# Shaping a Minibinder Against a Peroxiredoxin

The target is a peroxiredoxin from unclassified Candidatus Aminicenantes, a member of a family of peroxide-reducing enzymes.

Target sequence: MAKKMVLALASSGVEKLTVGGIILSGAVAQDMEVKVFLLLGGAYAFRKDVADKIQDPGEAHYNKEELLNGFQRANVPYWLDYYKQAKELGNVTFLLCGTAGKIWISDKPEDFVDLVDEVCGIGEYISSIEEADFHIII

Starting binder, 66 residues: SMADIEKMTLPELEKRLQEIIDIIVELVMNGGFTEKVKAEVRELLREARAIKARMEELEEEEAAAA

Backbone model:
């Protein structure tokens, strides 16, 4: 049986989203079933009108120019590309927290990038953690 | 291959599985997100699933023999 991961995206800093994408890519390489929950920061980052425009770090002491130059030097793609590829290659479901969506714009999937599969509440998040082999929140 | 998997020992299967995972990680991190890379990853995932299924068979045989 495939192992199950819950990956919760609570932050919208470009470094956090990038690390989340790397973690997701690793889970796919191990043939895991992954549920990606979009909490407050994830819900913001996955808006259609936002997702292609996130370059700011969330960590206050990071130098933005240094970080972005580092990404370029290391051939790290734009953070969203990890999530798109992972969904094409693996068993990955993206779940929008409805409350988080409403805080920013709506609980309607059409206001978010096409990756978003479902809208859910805290109950489904907690139940998914209970079933998971791994739980990560970033 | 599937035929090769049937002949492998548990240690050999474990080694091959780790090699496959390492190759997939390299491809998804550094392969350039092309259709060729995606096709390679899909094939490797299929082989990895076959290896895991075979390892489960051998582990069940060992448990039954104990």
């Amino acid at each position: 049986m495939a192992k199950k991961m819950v990956l919760a995206l609570a932050s919208s800093g470009v470094e956090k989203l990038t690390v989340g994408g790397i973690i997701l890519s690793g889970a796919v390489a191990q043939d895991m079933e992954v549920k990606v929950f979009l909490l407050l920061g994830g819900a913001y980052a996955f808006r259609k009108d936002v997702a292609d425009k996130i370059q700011d770090p969330g960590e206050a002491h990071y130098n933005k120019e240094e970080l972005l130059n580092g990404f370029q030097r290391a051939n790290v793609p734009y953070w969203l590309d990890y999530y798109k590829q992972a969904k094409e290659l693996g068993n990955v479901t993206f779940l929008l927290c409805g409350t988080a969506g409403k805080i920013w714009i709506s609980d309607k999937p059409e206001d978010f990038v096409d990756l978003v599969d479902e809208v859910c509440g805290i109950g489904e998040y907690i139940s998914s953690i209970e079933e998971a082999d791994f739980h990560i929140i970033i | 291959s599937m035929a090769d998997i049937e002949k492998m020992t548990l240690p050999e299967l474990e080694k091959r599985l780790q090699e496959i995972i390492d190759i997939i990680v390299e491809l998804v991190m550094n392969g350039g997100f092309t259709e060729k890379v995606k096709a390679e990853v899909r094939e490797l995932l299929r082989e990895a699933r076959a290896i895991k299924a075979r390892m489960e068979e051998l582990e069940e045989e060992e448990a039954a023999a104990a």

The site is mostly helical. One side includes target Ile22, Ser25, Val28, Ala29 and Gln30, followed by Asp31 in a loop, and the other includes target Asp81, Tyr82, Gln85, Glu88 and Leu89. The binder meets them with its second and third helices and the connecting loop.

All structures, and all effects of changes on binding, are computed rather than measured. Every change is made in the binder, and each mutant is built from and compared with the reference, the best design so far.

## The helical face and connecting loop

Mutant 1 carries p.Leu45Ile in helix 3, where leucine rests against target Asp31. It is predicted to bind worse. Isoleucine only grazes target Val28, Asp31 and Leu89, so branching close to the backbone probably fits this spot less well.

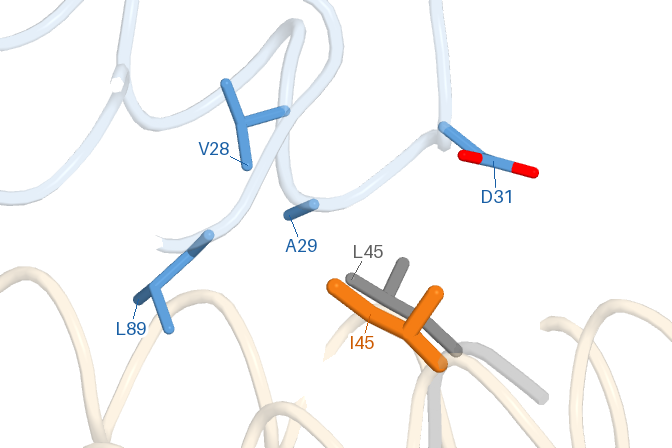
The p.Leu45Ile change, with the old side chain in gray, the new one in orange, and target Val28, Ala29, Asp31 and Leu89 in blue. Here and below, any dashes link polar atoms that lie close in one sampled model; the discussion ignores those that don't recur across predictions.

Mutant 2 makes the opposite exchange in helix 2, p.Ile21Leu, at a residue lying against target Gln30. Predicted binding is reduced. Leucine makes only faint contact with target Ala29 and Gln30, suggesting that here a branch near the backbone, at the β-carbon, helps packing.

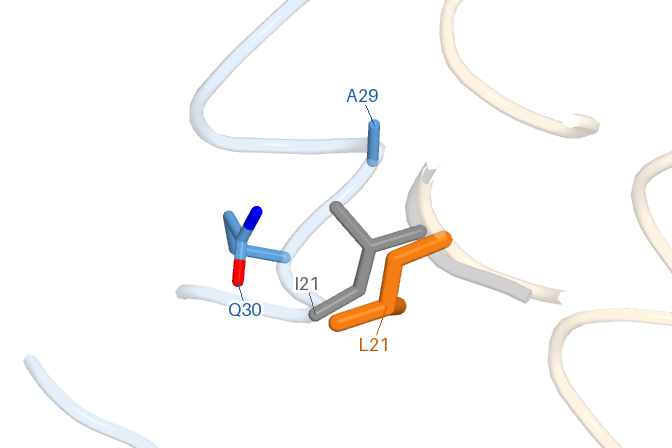
The p.Ile21Leu change beside target Ala29 and Gln30.

Mutant 3 combines p.Ile21Pro, at the same contact, with p.Phe33Leu, whose original loop residue touches target Pro77, Asp81, Tyr82 and Gln85. The pair is predicted to be damaging. No reliable binding arrangement emerges. Proline may disrupt the helix and leucine may cover less surface than the ring, but their effects cannot be separated.

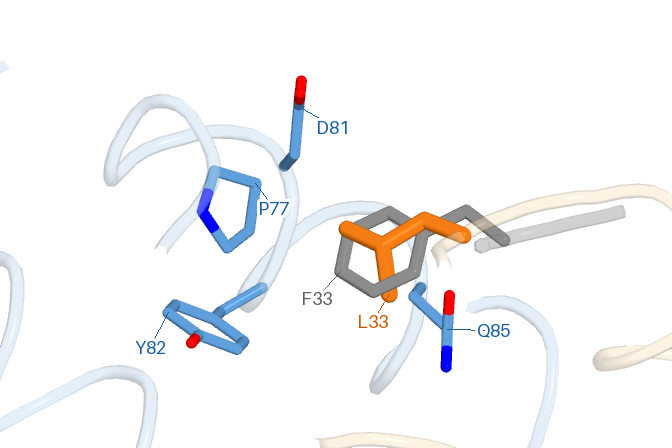
The p.Phe33Leu change with target Pro77, Asp81, Tyr82 and Gln85.

Mutant 4 pairs p.Ile21Val, again facing target Gln30, with p.Met29Trp in helix 2, where methionine contacts target Ile22 and Tyr82. This mutant is predicted to bind worse. Its placement on the target is uncertain. Tryptophan may be too bulky, although the pair alone cannot establish that.

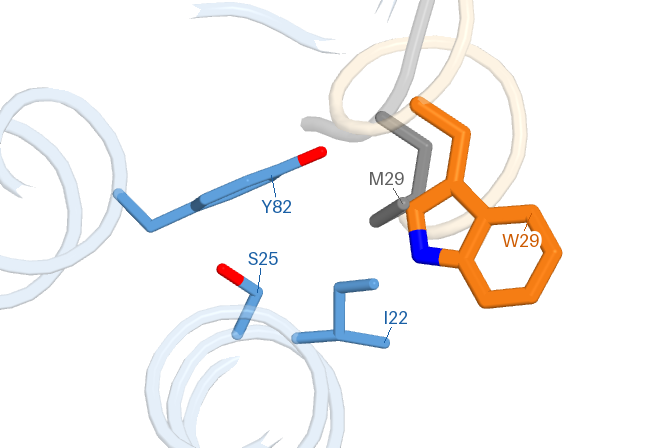
The p.Met29Trp change near target Ile22, Ser25 and Tyr82.

Mutant 5 enlarges two valines through p.Val25Ile and p.Val41Ile. The first brushes target Ala29 from helix 2, and the second sits against target Leu89 from helix 3. The changes are predicted to be tolerated, and the starting design remains the reference. Both contacts persist. Binder Arg42 gains a salt bridge to target Glu88 while binder Val28 loses its backbone hydrogen bond to target Gln85, possibly an even trade.

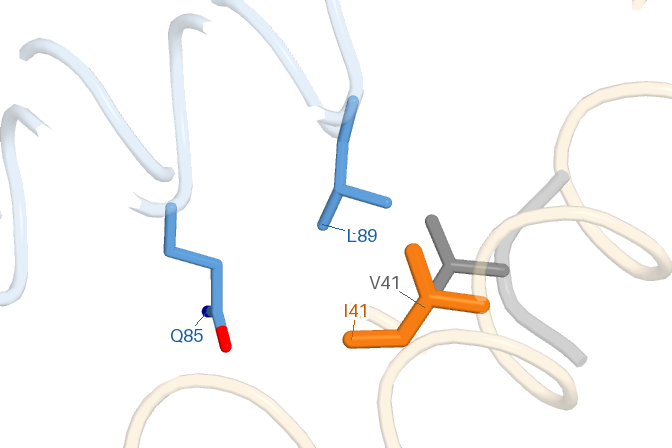
The p.Val41Ile change with target Gln85 and Leu89.

## The flanks at target Gln30 and Tyr82

Mutant 6 introduces p.Ala48Leu in helix 3, where alanine has no consistent contact with the target. Predicted binding is improved, and this becomes the reference. Leucine lightly touches target Ala29, Gln30 and Asp31, and may extend the interface across a gap that alanine cannot span.

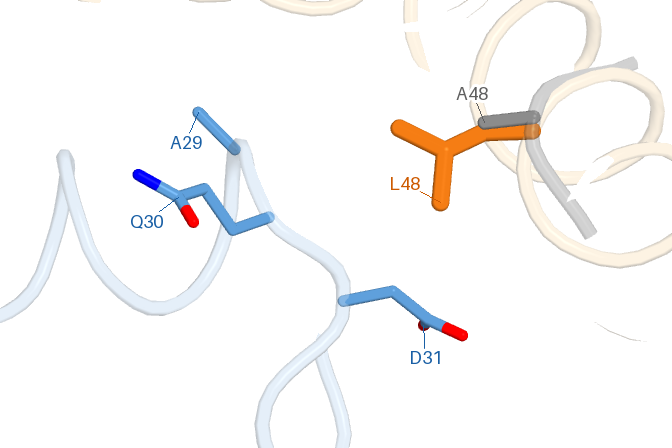
The p.Ala48Leu change beside target Ala29, Gln30 and Asp31.

Mutant 7, p.Met29Tyr, replaces the methionine lying against target Ile22 and Tyr82. The change is predicted to be damaging. Tyrosine keeps both partners, reaches target Ser25 and forms a hydrogen bond to the backbone of target Ile22. These contacts do not explain the loss, though accommodating a rigid ring with a polar tip may be costly.

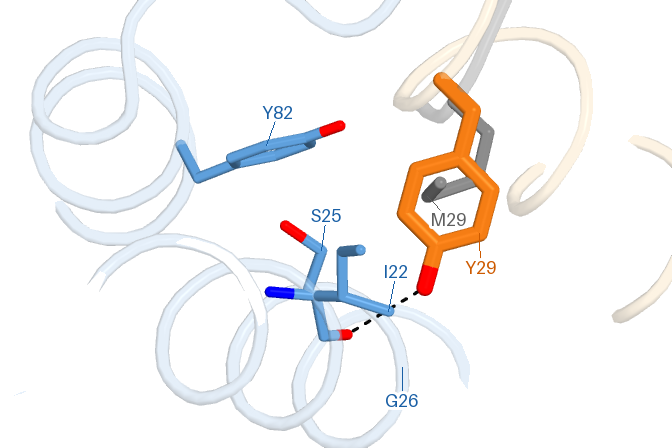
The p.Met29Tyr change with target Ile22, Ser25, Gly26 and Tyr82.

Mutant 8 alters the same methionine contact with p.Met29Leu. It is predicted to bind better and becomes the reference. Leucine still meets target Ile22 and Tyr82, and neighboring binder Val28 now settles against target Ser25. A compact, less flexible hydrophobic side chain probably suits this patch.

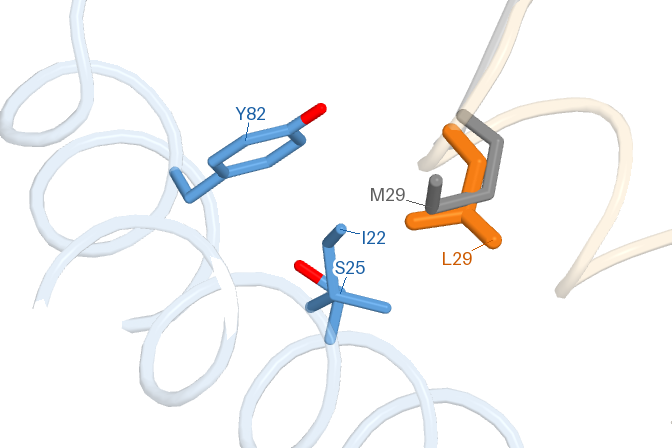
The p.Met29Leu change with target Ile22, Ser25 and Tyr82.

Mutant 9 combines p.Ile20Val in helix 2 with p.Lys52Arg in helix 3. The isoleucine has no lasting target contact, while the lysine donates a hydrogen bond to the backbone of target Gln30. The pair is predicted to be advantageous, and both changes are kept. Arginine preserves that bond, valine remains out of steady contact, and binder Glu56 loses a hydrogen bond to the backbone of target Met1. The contacts offer no clear explanation, and neither change can be credited alone.

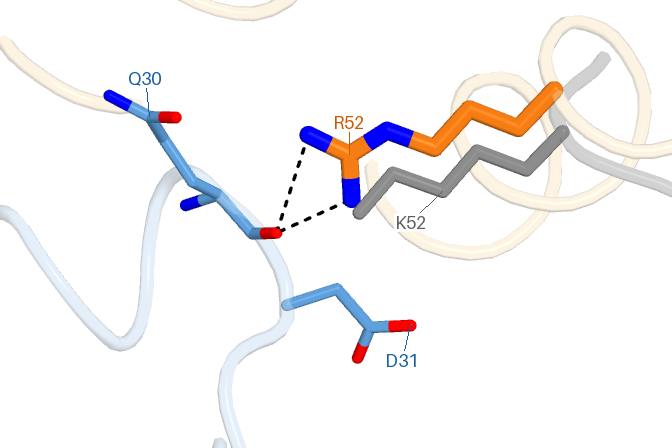
The p.Lys52Arg change near target Gln30 and Asp31.

## The surface between target Asp31 and Leu89

Mutant 10 carries p.Val41Met and p.Leu48Lys. In the reference, the valine contacts target Leu89 and the leucine now lies against target Gln30. Predicted binding is greatly reduced. The complex cannot be modelled with confidence. Crowding by methionine, partial burial of lysine's charge, or both could be responsible.

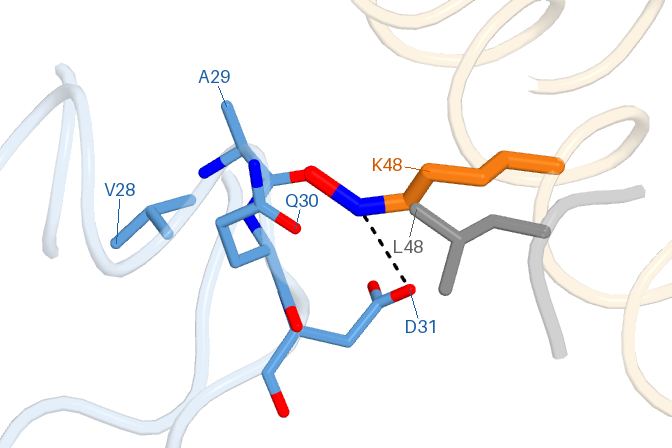
The p.Leu48Lys change with target Val28, Ala29, Gln30 and Asp31.

Mutant 11, p.Leu45Met, replaces the leucine against target Asp31. It is predicted to bind worse. Methionine keeps that contact, so the cause is unclear, though ordering its more flexible chain may cost extra entropy.

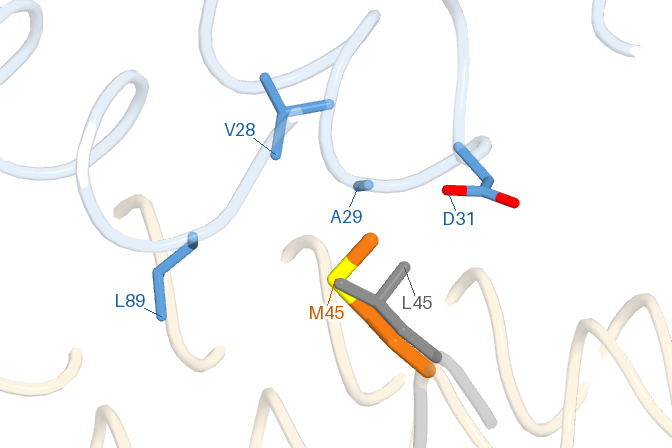
The p.Leu45Met change among target Val28, Ala29, Asp31 and Leu89.

Mutant 12 joins p.Arg42Lys and p.Leu45Trp, whose original residues touch target Leu89 and Asp31, respectively. The combination is predicted to be severely damaging. Lysine makes no stable target contact. Tryptophan shifts to target Val28, Leu89 and Gly90 and forms a hydrogen bond to the backbone of target Ala29, while binder Phe33 loses contact with target Asp81. The large ring may displace the binder, but losing arginine could also matter.

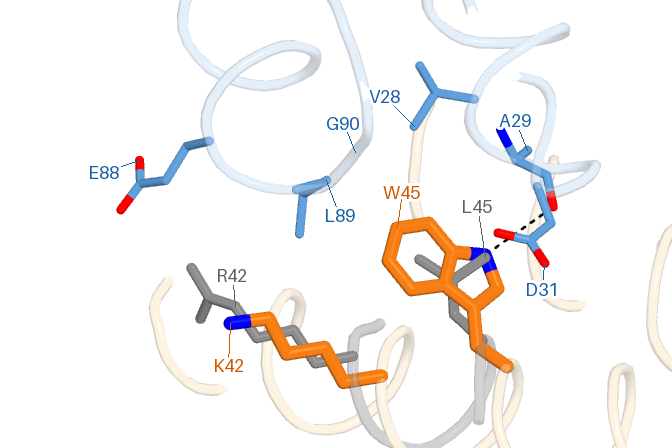
The p.Leu45Trp and p.Arg42Lys changes with target Val28, Ala29, Asp31, Glu88, Leu89 and Gly90.

## Along the target from Ile22 to Asp31

Mutant 13 places p.Leu29Ser at the contact with target Ile22 and Tyr82. Predicted binding is reduced. Serine holds neither partner, and is probably too short and polar to cover this hydrophobic patch.

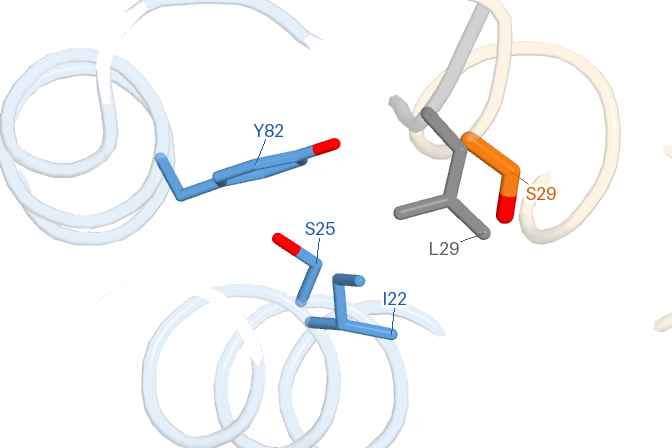
The p.Leu29Ser change near target Ile22, Ser25 and Tyr82.

Mutant 14 makes two changes in helix 2, p.Leu17Glu and p.Val28Leu. Binder Leu17 has no regular target contact, whereas binder Val28 touches target Ser25 and uses its backbone to hydrogen-bond with target Gln85. The mutant is predicted to bind better and becomes the reference. Binder Leu28 retains both interactions and adds packing against target Val28 and Gln85, while the glutamate finds no steady partner.

Elsewhere, binder Ile21 reaches target Ala29, binder Arg42 forms a salt bridge with target Glu88, and binder Arg52 gains a hydrogen bond to target Gln30. Fuller packing by leucine is a plausible cause, although a contribution from glutamate cannot be excluded.

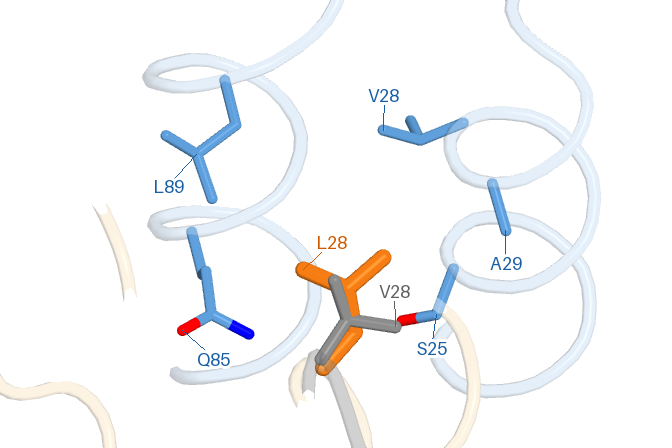
The p.Val28Leu change with target Ser25, Val28, Ala29, Gln85 and Leu89.

Mutant 15 introduces p.Leu45Tyr where leucine meets target Asp31. It is predicted to bind much worse. Tyrosine touches target Val28, Asp31 and Leu89 and hydrogen-bonds to the backbone of target Val28, and binder Leu28 gains contact with target Ala29. However, binder Ile21, Leu48 and Arg49 lose their packing against target Ala29, Gln30 and Asp31, respectively. The ring appears to gain its contacts at the expense of the surrounding fit.

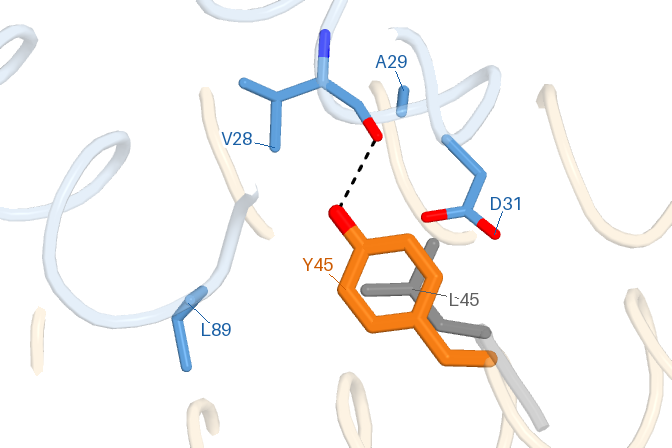
The p.Leu45Tyr change among target Val28, Ala29, Asp31 and Leu89.

Mutant 16 carries p.Ile21Val alone, shortening a residue that touches target Ala29 and Gln30. Predicted binding is essentially unchanged, and the reference keeps isoleucine. Valine retains the contact with target Gln30, consistent with β-branching mattering more than length. This also points toward tryptophan as the difficulty in mutant 4, although the background differs.

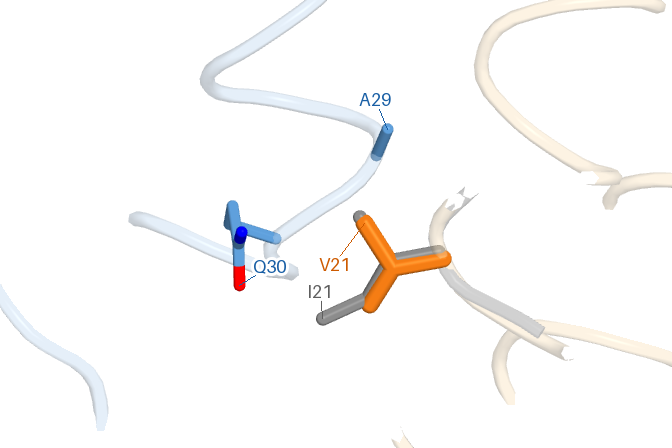
The p.Ile21Val change beside target Ala29 and Gln30.

## The whole interface

The best design is mutant 14, which accumulates p.Leu17Glu, p.Ile20Val, p.Val28Leu, p.Met29Leu, p.Ala48Leu and p.Lys52Arg. It is predicted to bind far better than the starting design, with a confidently modelled interface.

Final sequence: SMADIEKMTLPELEKREQEVIDIIVELLLNGGFTEKVKAEVRELLRELRAIRARMEELEEEEAAAA

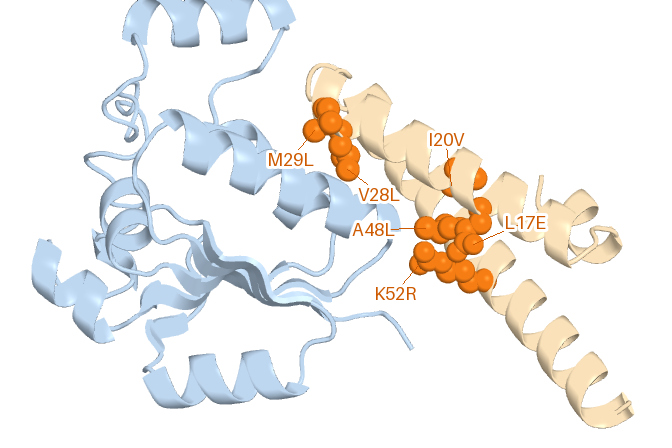
The final complex, with the target in pale blue, the binder in pale orange, and side chains that differ from the start as orange spheres.

The predictions favor a binder face of medium-sized aliphatic side chains. On helix 2, this means β-branched isoleucine or valine at position 21 and leucine at 29, against target Ile22 and Tyr82. Leucine at 28 is also favored, though only tested in a pair. On helix 3, it means leucine at 45 and 48, with valine or possibly isoleucine at 41. Binder Ile24 and the aromatic loop residue Phe33 complete the modelled packing.

Basic side chains border this face. Binder Lys38 and Arg42 pair with target Glu88, binder Arg49 pairs with target Asp31, and binder Arg52 hydrogen-bonds to target Gln30, although no mutant isolates their contributions.

The predictions disfavor leucine at binder position 21, tyrosine or serine at 29, and every replacement tried at 45, especially aromatic ones. Proline at 21, tryptophan at 29, leucine at 33, methionine at 41 and lysine at 42 or 48 are suspect from paired changes only. On this surface, a side chain that preserves its neighbors' fit tends to be predicted to do better than a bulky one that makes more contacts of its own.